Client: Our target is a corrinoid adenosyltransferase from Katanobacteria: MKIYTRTGDNGKTSLFTGERTSKDALRIICIGTIDELNAAIGVVVSQLKNTPSSEDTAIRLRTIQRKLFTTGSSLANSNLSITQEDINNMEASIDYLTDHLPTLNNFILPGGSQAASSCHLARTICRRCERLLVTLNNTESIDPLVLQFFNRLSDYLFTIARAININEGTGEIIWNRHNL

The starting design is a 93-residue minibinder: QKEKVEKFAKELREVLEAYGDFSDKVIDKFVEFVEENEISSFLDLVENETAEDLVDFLRAKGISDSDQNDVFQVIIFFAAEEEKEEEEEEESQ

A model of the two together, with the target as the first chain:
């Protein structure tokens, strides 16, 4: 079986509804950037240590990957959609992790272990996804739950990166005036 | 002095708006903190105790840790520029 097709060779793609227009370019860029974020999260999973706490983190990240597929499919005009329950579950997960992390008394520098650093990189890609989706929404109404999902996801990835560092014993670099 | 604080608050808002990544709600809360605590420079804003107070304030106002950290990275850049300018003034005297 061939992994490629020739239907995209002219620089245009088909959406699920079969519509092809030049104004679909931003929507396709959004879908491609969501795919990039999904791949970046896959890198995080590949870098996790082999411990019970890492299995929990991997499960969380794989759940995010499945929901990213849903958001990309939704933008391609499929019947798949993000639900309010998806948002509520993410918020509950953020709260659970936050309750088990030390309170931040100051700002942090993004980094730490390899996996945590990659998770912060994924977070910045997530913020770029959100900016693109906001721009798209200005010209084509998109599902508000997708916008909420990406907004919460950047917070979730921040929290997961913190958890990775704590669980791996790496610690976080806290802001200090001397860093200036 | 209130005039210096008002000038800095305006500068802070302009800088954060120019970056384009931050919501009005997030920017408003940073500016509110500066006004309430009479902060008049980027260097003052990044001092350890002030930054700790800022984190507590923003959390109480519902600003996420992720947004807080991203804005603070911009603030650090301008604080570094202020410190360089102060060092140049001292050397030229």
């Amino acid at each position: 079986m061939k992994i490629y097709t020739r239907t995209g060779d002219n620089g245009k793609t088909s959406l699920f509804t079969g519509e092809r227009t030049s104004k679909d370019a931003l929507r396709i860029i959004c879908i491609g950037t969501i795919d990039e974020l999904n791949a970046a999260i896959g890198v995080v999973v590949s870098q996790l240590k082999n411990t019970p706490s890492s299995e929990d983190t991997a499960i969380r990240l794989r759940t995010i990957q499945r929901k990213l597929f849903t958001t990309g499919s939704s933008l391609a005009n499929s019947n798949l959609s993000i639900t309010q329950e998806d948002i509520n579950n993410m918020e509950a997960s953020i709260d659970y992790l936050t309750d088990h992390l030390p309170t931040l008394n100051n700002f942090i520098l993004p980094g730490g272990s390899q996996a945590a650093s990659s998770c912060h990189l994924a977070r910045t890609i997530c913020r770029r996804c959100e900016r693109l989706l906001v721009t798209l929404n200005n010209t084509e109404s998109i599902d508000p739950l997708v916008l909420q999902f990406f907004n919460r996801l950047s917070d979730y990835l921040f929290t997961i990166a913190r958890a990775i560092n704590i669980n791996e014993g790496t610690g976080e670099i806290i802001w200090n005036r001397h860093n200036l | 002095q209130k005039e210096k604080v008002e000038k800095f608050a305006k500068e802070l808002r302009e800088v954060l708006e120019a970056y384009g990544d931050f919501s009005d709600k997030v920017i408003d809360k940073f500016v509110e903190f500066v006004e309430e605590n009479e902060i008049s420079s980027f260097l003052d804003l990044v001092e350890n105790e002030t930054a700790e107070d800022l984190v507590d304030f923003l959390r109480a106002k519902g600003i996420s840790d992720s947004d807080q950290n991203d804005v603070f990275q911009v603030i650090i850049f301008f604080a570094a520029e202020e410190e360089k300018e102060e060092e140049e003034e001292e050397e030229s005297q």

How does it sit?

Consultant: All structures and binding effects here are predicted rather than measured. Residues I number above 100 are the target's; the others are the binder's.

Binder helices 4 and 5 gather around the target loop carrying Phe107. Asn69 hydrogen-bonds to the Ile108 backbone, and Phe72 lies against Phe107 and Trp175. Asp21, Asp67 and Asp70 form salt bridges along a helix bearing Arg123, Arg127 and Arg131, while Glu47 and Glu83 pair with Arg177. This design is our incumbent until a mutant beats it.

Client: How does a mutant with phenylalanine 22 to asparagine, glutamate 52 to aspartate, leucine 54 to phenylalanine and glutamate 83 to glutamine compare?

Consultant: It probably underperforms badly, and has no reliable pose. Leu54 normally rests against Phe107, where a bulkier ring might not fit, but any of these mutations could be responsible.

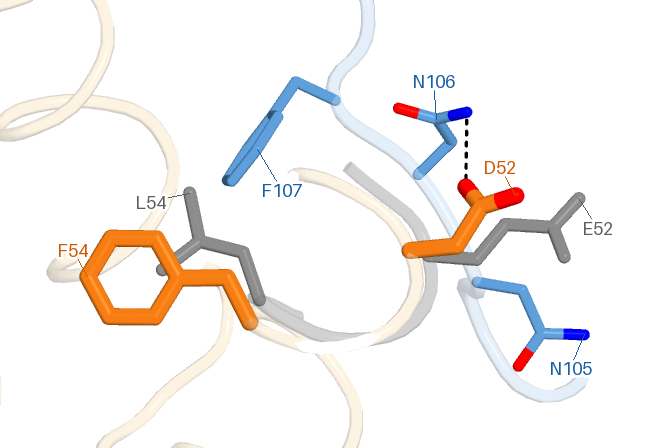
Glutamate 52 to aspartate and leucine 54 to phenylalanine near Asn106 and Phe107, with old side chains gray, new ones orange and target residues blue. Only one of the repeated predictions is pictured each time, with dashes for its possible hydrogen bonds; the description keeps to bonds found in a majority of the models.

Client: Would phenylalanine 22 to leucine, leucine 43 to tyrosine, glutamate 52 to aspartate and asparagine 69 to glutamate improve our hit?

Consultant: No, a large predicted setback, with no dependable placement. Asn69 sits among Phe107, Ile108 and Phe158, where burying a charge could be costly, though its effect isn't isolated.

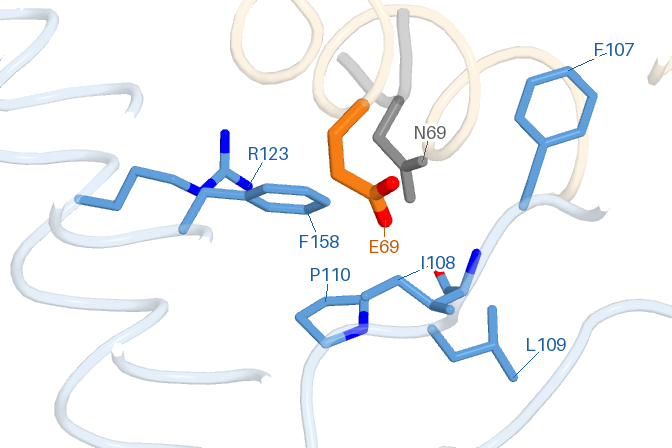
Asparagine 69 to glutamate, near Phe107, Ile108 and Phe158.

Client: How do glutamate 52 to lysine and serine 66 to asparagine change binding?

Consultant: They boost predicted binding, giving a new incumbent. Asn66 keeps serine's contacts with Asp155 and Phe158 and adds hydrogen bonds to Arg123, Ser154 and Asp155. Lys52 only grazes the target, so the longer amide, both donor and acceptor, is a plausible but unproven explanation.

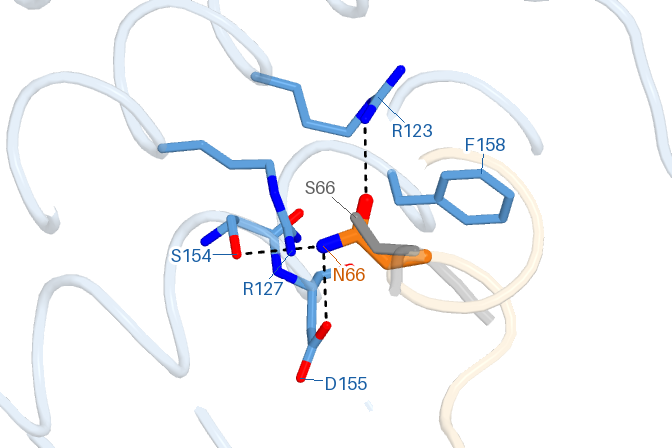
Serine 66 to asparagine, near Arg123, Ser154 and Asp155.

Client: If we introduce aspartate 21 to tyrosine, should we expect improvement?

Consultant: No, expect no meaningful change. Both residues lean on Arg131, and an added hydrogen bond from Tyr21's backbone brings no evident benefit. Asp21 stays.

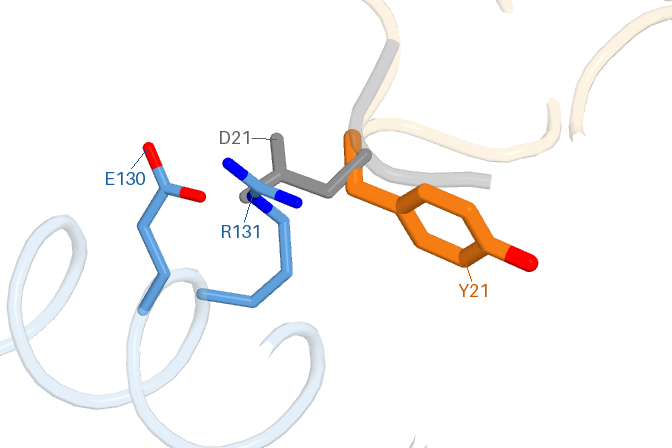
Aspartate 21 to tyrosine, beside Glu130 and Arg131.

Client: What is your verdict on phenylalanine 72 to aspartate?

Consultant: Very unfavorable; predicted binding plunges and the pose becomes uncertain. This lone mutation replaces a ring touching Phe107 and Trp175 with a small charged group, suggesting that those aromatics need a nonpolar partner.

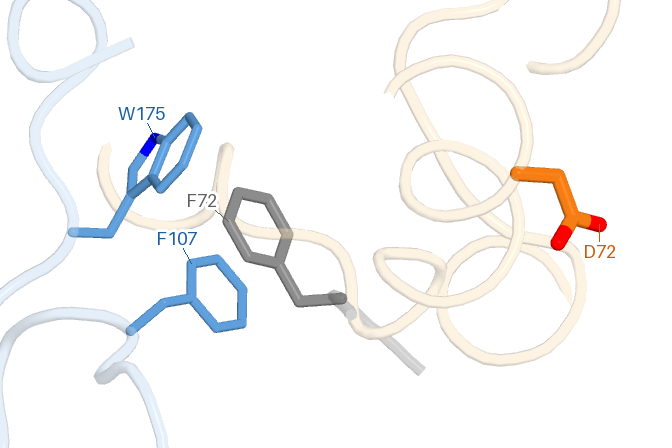
Phenylalanine 72 to aspartate, overlaid on the incumbent's pose beside Phe107 and Trp175.

Client: What do aspartate 21 to glutamate, valine 46 to proline, aspartate 67 to tyrosine and asparagine 69 to glutamine do to the complex?

Consultant: They are predicted to weaken it greatly, leaving no trustworthy pose. Tyrosine cannot keep Asp67's salt bridge to Arg127, proline may distort helix 3 beside Trp175, and glutamine may overshoot the Ile108 backbone.

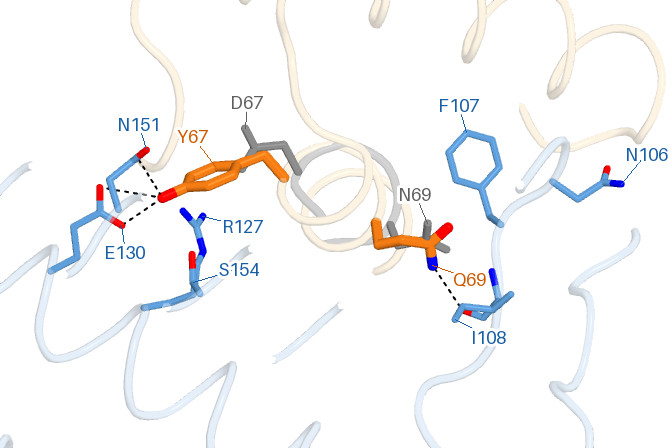
Asparagine 69 to glutamine and aspartate 67 to tyrosine, near Ile108 and Arg127.

Client: Evaluate leucine 58 to asparagine, asparagine 69 to serine and phenylalanine 72 to isoleucine.

Consultant: This mutant probably falls far below the incumbent, and its placement is unresolved. All three positions border Phe107. Serine may be too short to reach Ile108, and isoleucine lacks the ring that meets Trp175.

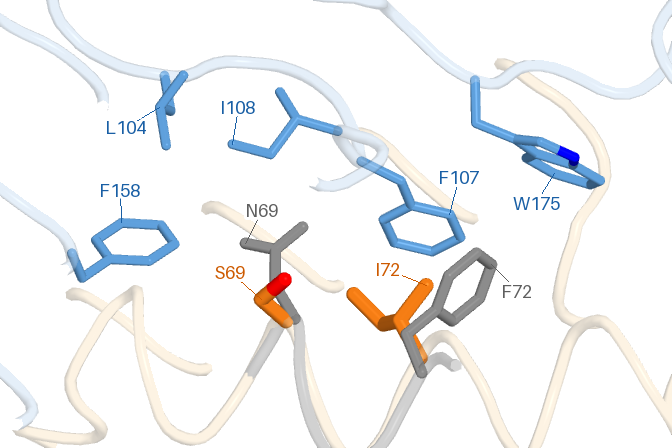
Asparagine 69 to serine and phenylalanine 72 to isoleucine, near Phe107, Ile108 and Trp175.

Client: Would aspartate 21 to methionine with isoleucine 76 to leucine be a step up?

Consultant: No, a predicted setback. The new residues still touch Arg131 and Trp175, respectively. Val46 loses its backbone hydrogen bond to Trp175 while Asn48 gains a bond to Asn176, so the contacts don't clearly explain the decline.

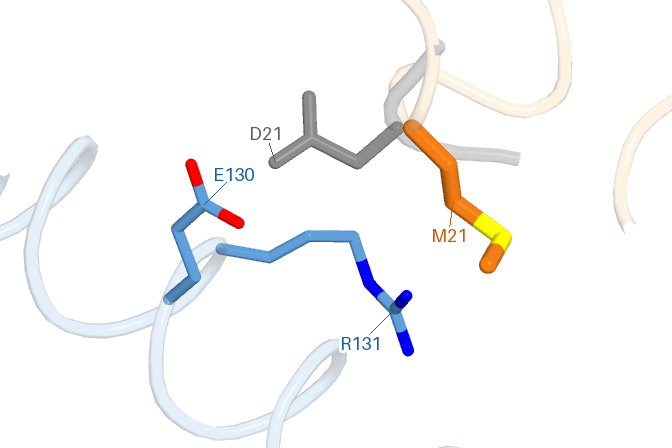
Aspartate 21 to methionine, beside Glu130 and Arg131.

Client: How is binding affected by leucine 58 to threonine, glutamine 73 to asparagine, isoleucine 76 to histidine and glutamate 83 to serine?

Consultant: Predicted binding erodes. Position 73 trades a hydrogen bond with the Ile108 backbone for one with Trp175, and Thr58 and Ser83 make no lasting contact. His76 meets Trp175 and Leu180 and may be too polar there, but the cause is unclear.

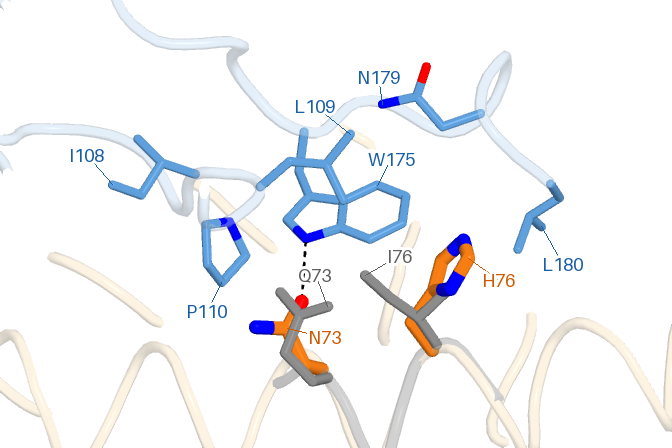
Isoleucine 76 to histidine and glutamine 73 to asparagine, near Ile108, Trp175 and Leu180.

Client: Should we expect a gain from glutamate 47 to leucine, arginine 59 to aspartate, asparagine 69 to histidine and phenylalanine 72 to isoleucine?

Consultant: No, expect a steep decline, with no credible pose. The original residues engage Arg177, Leu104, Ile108 and Phe107, respectively. Disturbing Asn69 and Phe72 together is a plausible cause.

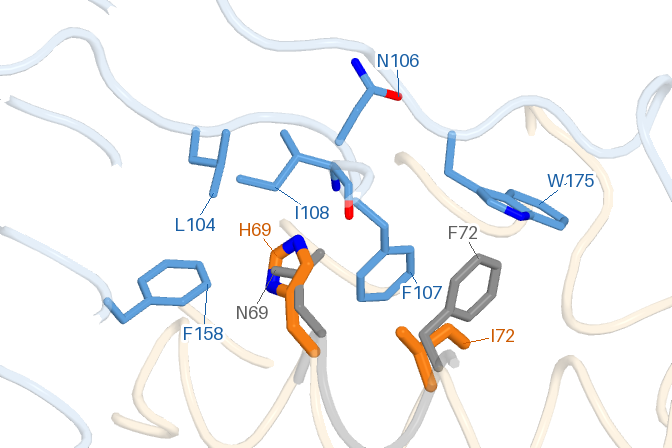
Asparagine 69 to histidine and phenylalanine 72 to isoleucine, near Phe107, Phe158 and Trp175.

Client: What verdict does arginine 59 to alanine get?

Consultant: Neutral; predicted binding is flat. Hydrogen bonds to Asn105 and the Leu104 backbone vanish, perhaps cheaply because water can replace them. The incumbent keeps Arg59.

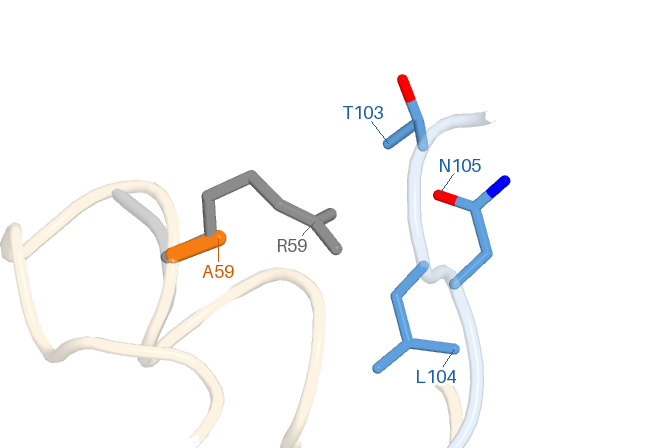
Arginine 59 to alanine, beside Leu104 and Asn105.

Client: What does glutamine 73 to glutamate do to the complex's strength?

Consultant: Nothing notable is predicted, so it isn't kept. The hydrogen bond to Ile108 gives way to contact with Pro110, suggesting that position 73 needn't supply that bond.

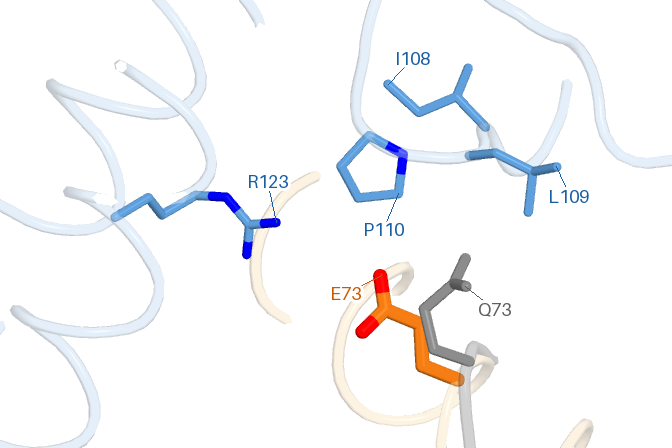
Glutamine 73 to glutamate, near Ile108 and Pro110.

Client: How does aspartate 65 to glutamate compare with the incumbent?

Consultant: It probably outperforms it, and takes its place. Glu65 still lies against Leu104 and Phe158, and its extra methylene apparently lets the carboxylate reach Arg162 for a new salt bridge.

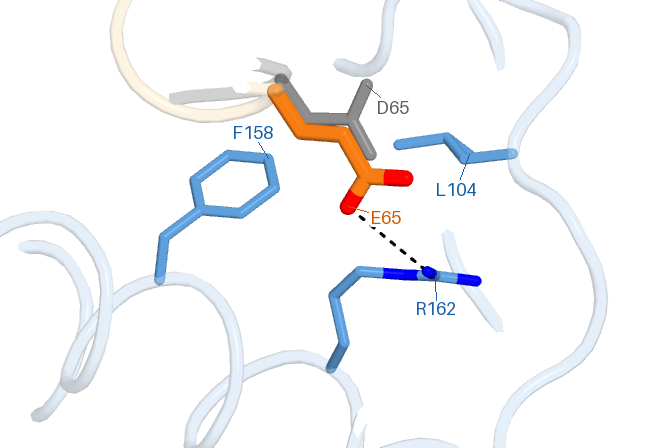
Aspartate 65 to glutamate, near Leu104, Phe158 and Arg162.

Client: Would valine 46 to tyrosine, asparagine 48 to methionine, glutamate 65 to arginine and asparagine 69 to arginine improve our hit?

Consultant: No, a severe predicted setback, without a convincing pose. Arg65 would put a like charge near Arg162, and Arg69 may crowd the Phe107 loop. Contacts from Val46 to Trp175 and Asn48 to Arg177 are also at risk.

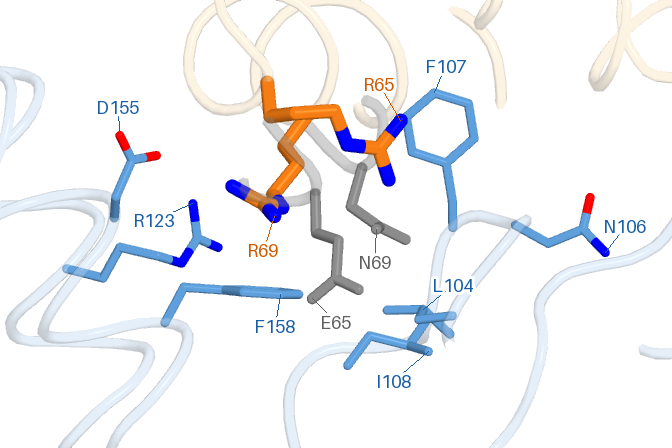
Asparagine 69 to arginine and glutamate 65 to arginine, near Leu104, Phe107 and Phe158.

Client: How do glutamine 73 to methionine, isoleucine 76 to valine and glutamate 83 to lysine change binding?

Consultant: They boost modelled binding, and all carry forward. Met73 exchanges the Ile108 hydrogen bond for nonpolar contact with Leu109, and Val76 stays against Trp175. Lys83 bonds to the Leu180 backbone but replaces the Arg177 salt bridge with a like-charge pairing. The gains apparently outweigh that cost.

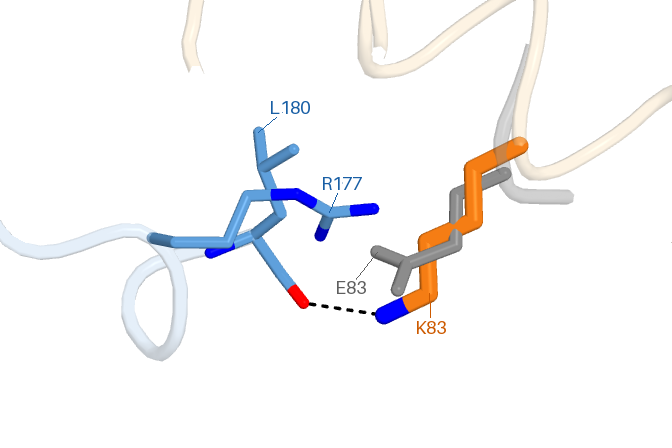
Glutamate 83 to lysine, beside Arg177 and Leu180.

Client: If we introduce glutamate 47 to methionine, alanine 51 to proline, valine 55 to leucine and glutamine 68 to serine, should the binder improve?

Consultant: Yes, improvement is expected, and this becomes the incumbent. Leu55 extends its loop contacts to Leu104, Pro51 rests on Phe107, and Ser68 remains peripheral. Met47 touches Arg177 without a salt bridge, and Val46 and Asn48 lose hydrogen bonds. Broader nonpolar packing may compensate.

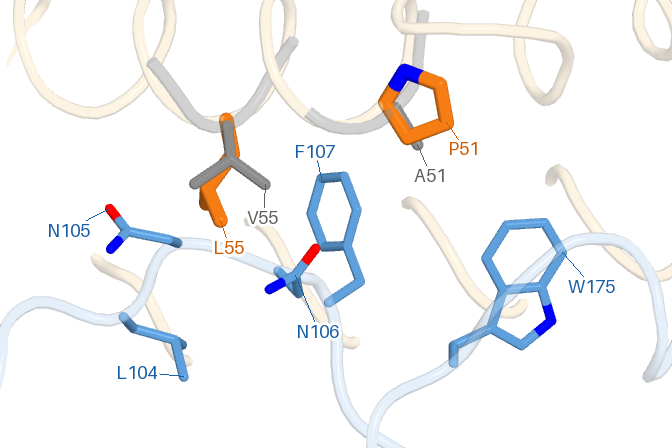
Valine 55 to leucine and alanine 51 to proline, near Leu104 and Phe107.

Client: What is your verdict on tyrosine 19 to glutamate, glycine 20 to lysine, phenylalanine 22 to tyrosine and glutamate 49 to valine?

Consultant: Favorable; predicted binding rises, and all are kept. Glu19 makes no stable contact, while Lys20 and Tyr22 merely brush Arg131 and Arg127. The backbones of Val49 and Val46 now bond to Arg177, and Lys52's to the Asn105 backbone, so the benefit may come from how the chain settles.

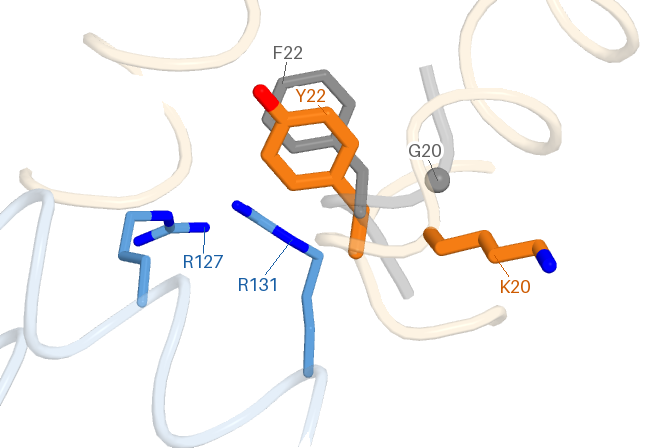
Phenylalanine 22 to tyrosine and glycine 20 to lysine, near Arg127 and Arg131.

Client: Which design is best overall?

Consultant: That last mutant, predicted to bind far better than the start, with a confidently modelled interface: QKEKVEKFAKELREVLEAEKDYSDKVIDKFVEFVEENEISSFLDLVMNVTPKDLLDFLRAKGISENDSNDVFMVIVFFAAEEKKEEEEEEESQ

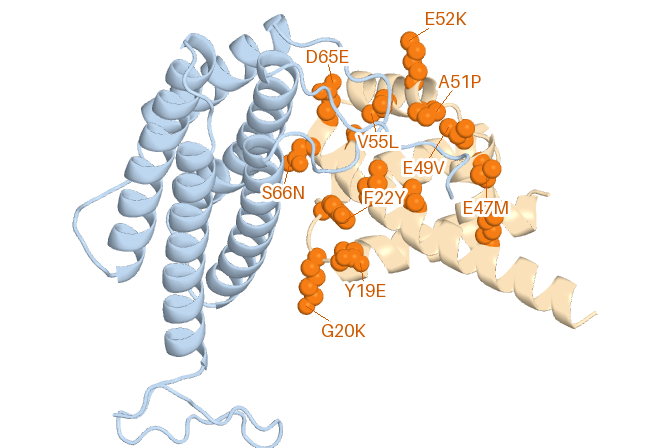
The whole final complex, with the target pale blue, the binder pale orange and side chains that differ from the start as orange spheres.

Client: What does this target want from a binder?

Consultant: The predictions favor nonpolar cover for Phe107 and Trp175. Phe72 touches both and has the clearest individual evidence. Pro51, Leu54 and Leu55 surround Phe107, while Val46, Met73 and Val76 meet Trp175.

Alongside, they favor polar groups with suitable reach: Asn69 for the Ile108 backbone, Asn66 for Arg123, Ser154 and Asp155, and Glu65 for Arg162. Acidic Asp67 and Asp70 complement the arginine-rich helix. Arg59's hydrogen bonds and the salt bridges to Arg177 appear dispensable.

They argue against putting aspartate, and probably other charges, at position 72. Be wary of replacing Asn69 too: every mutant that does so is predicted to bind far worse, though each carries other mutations.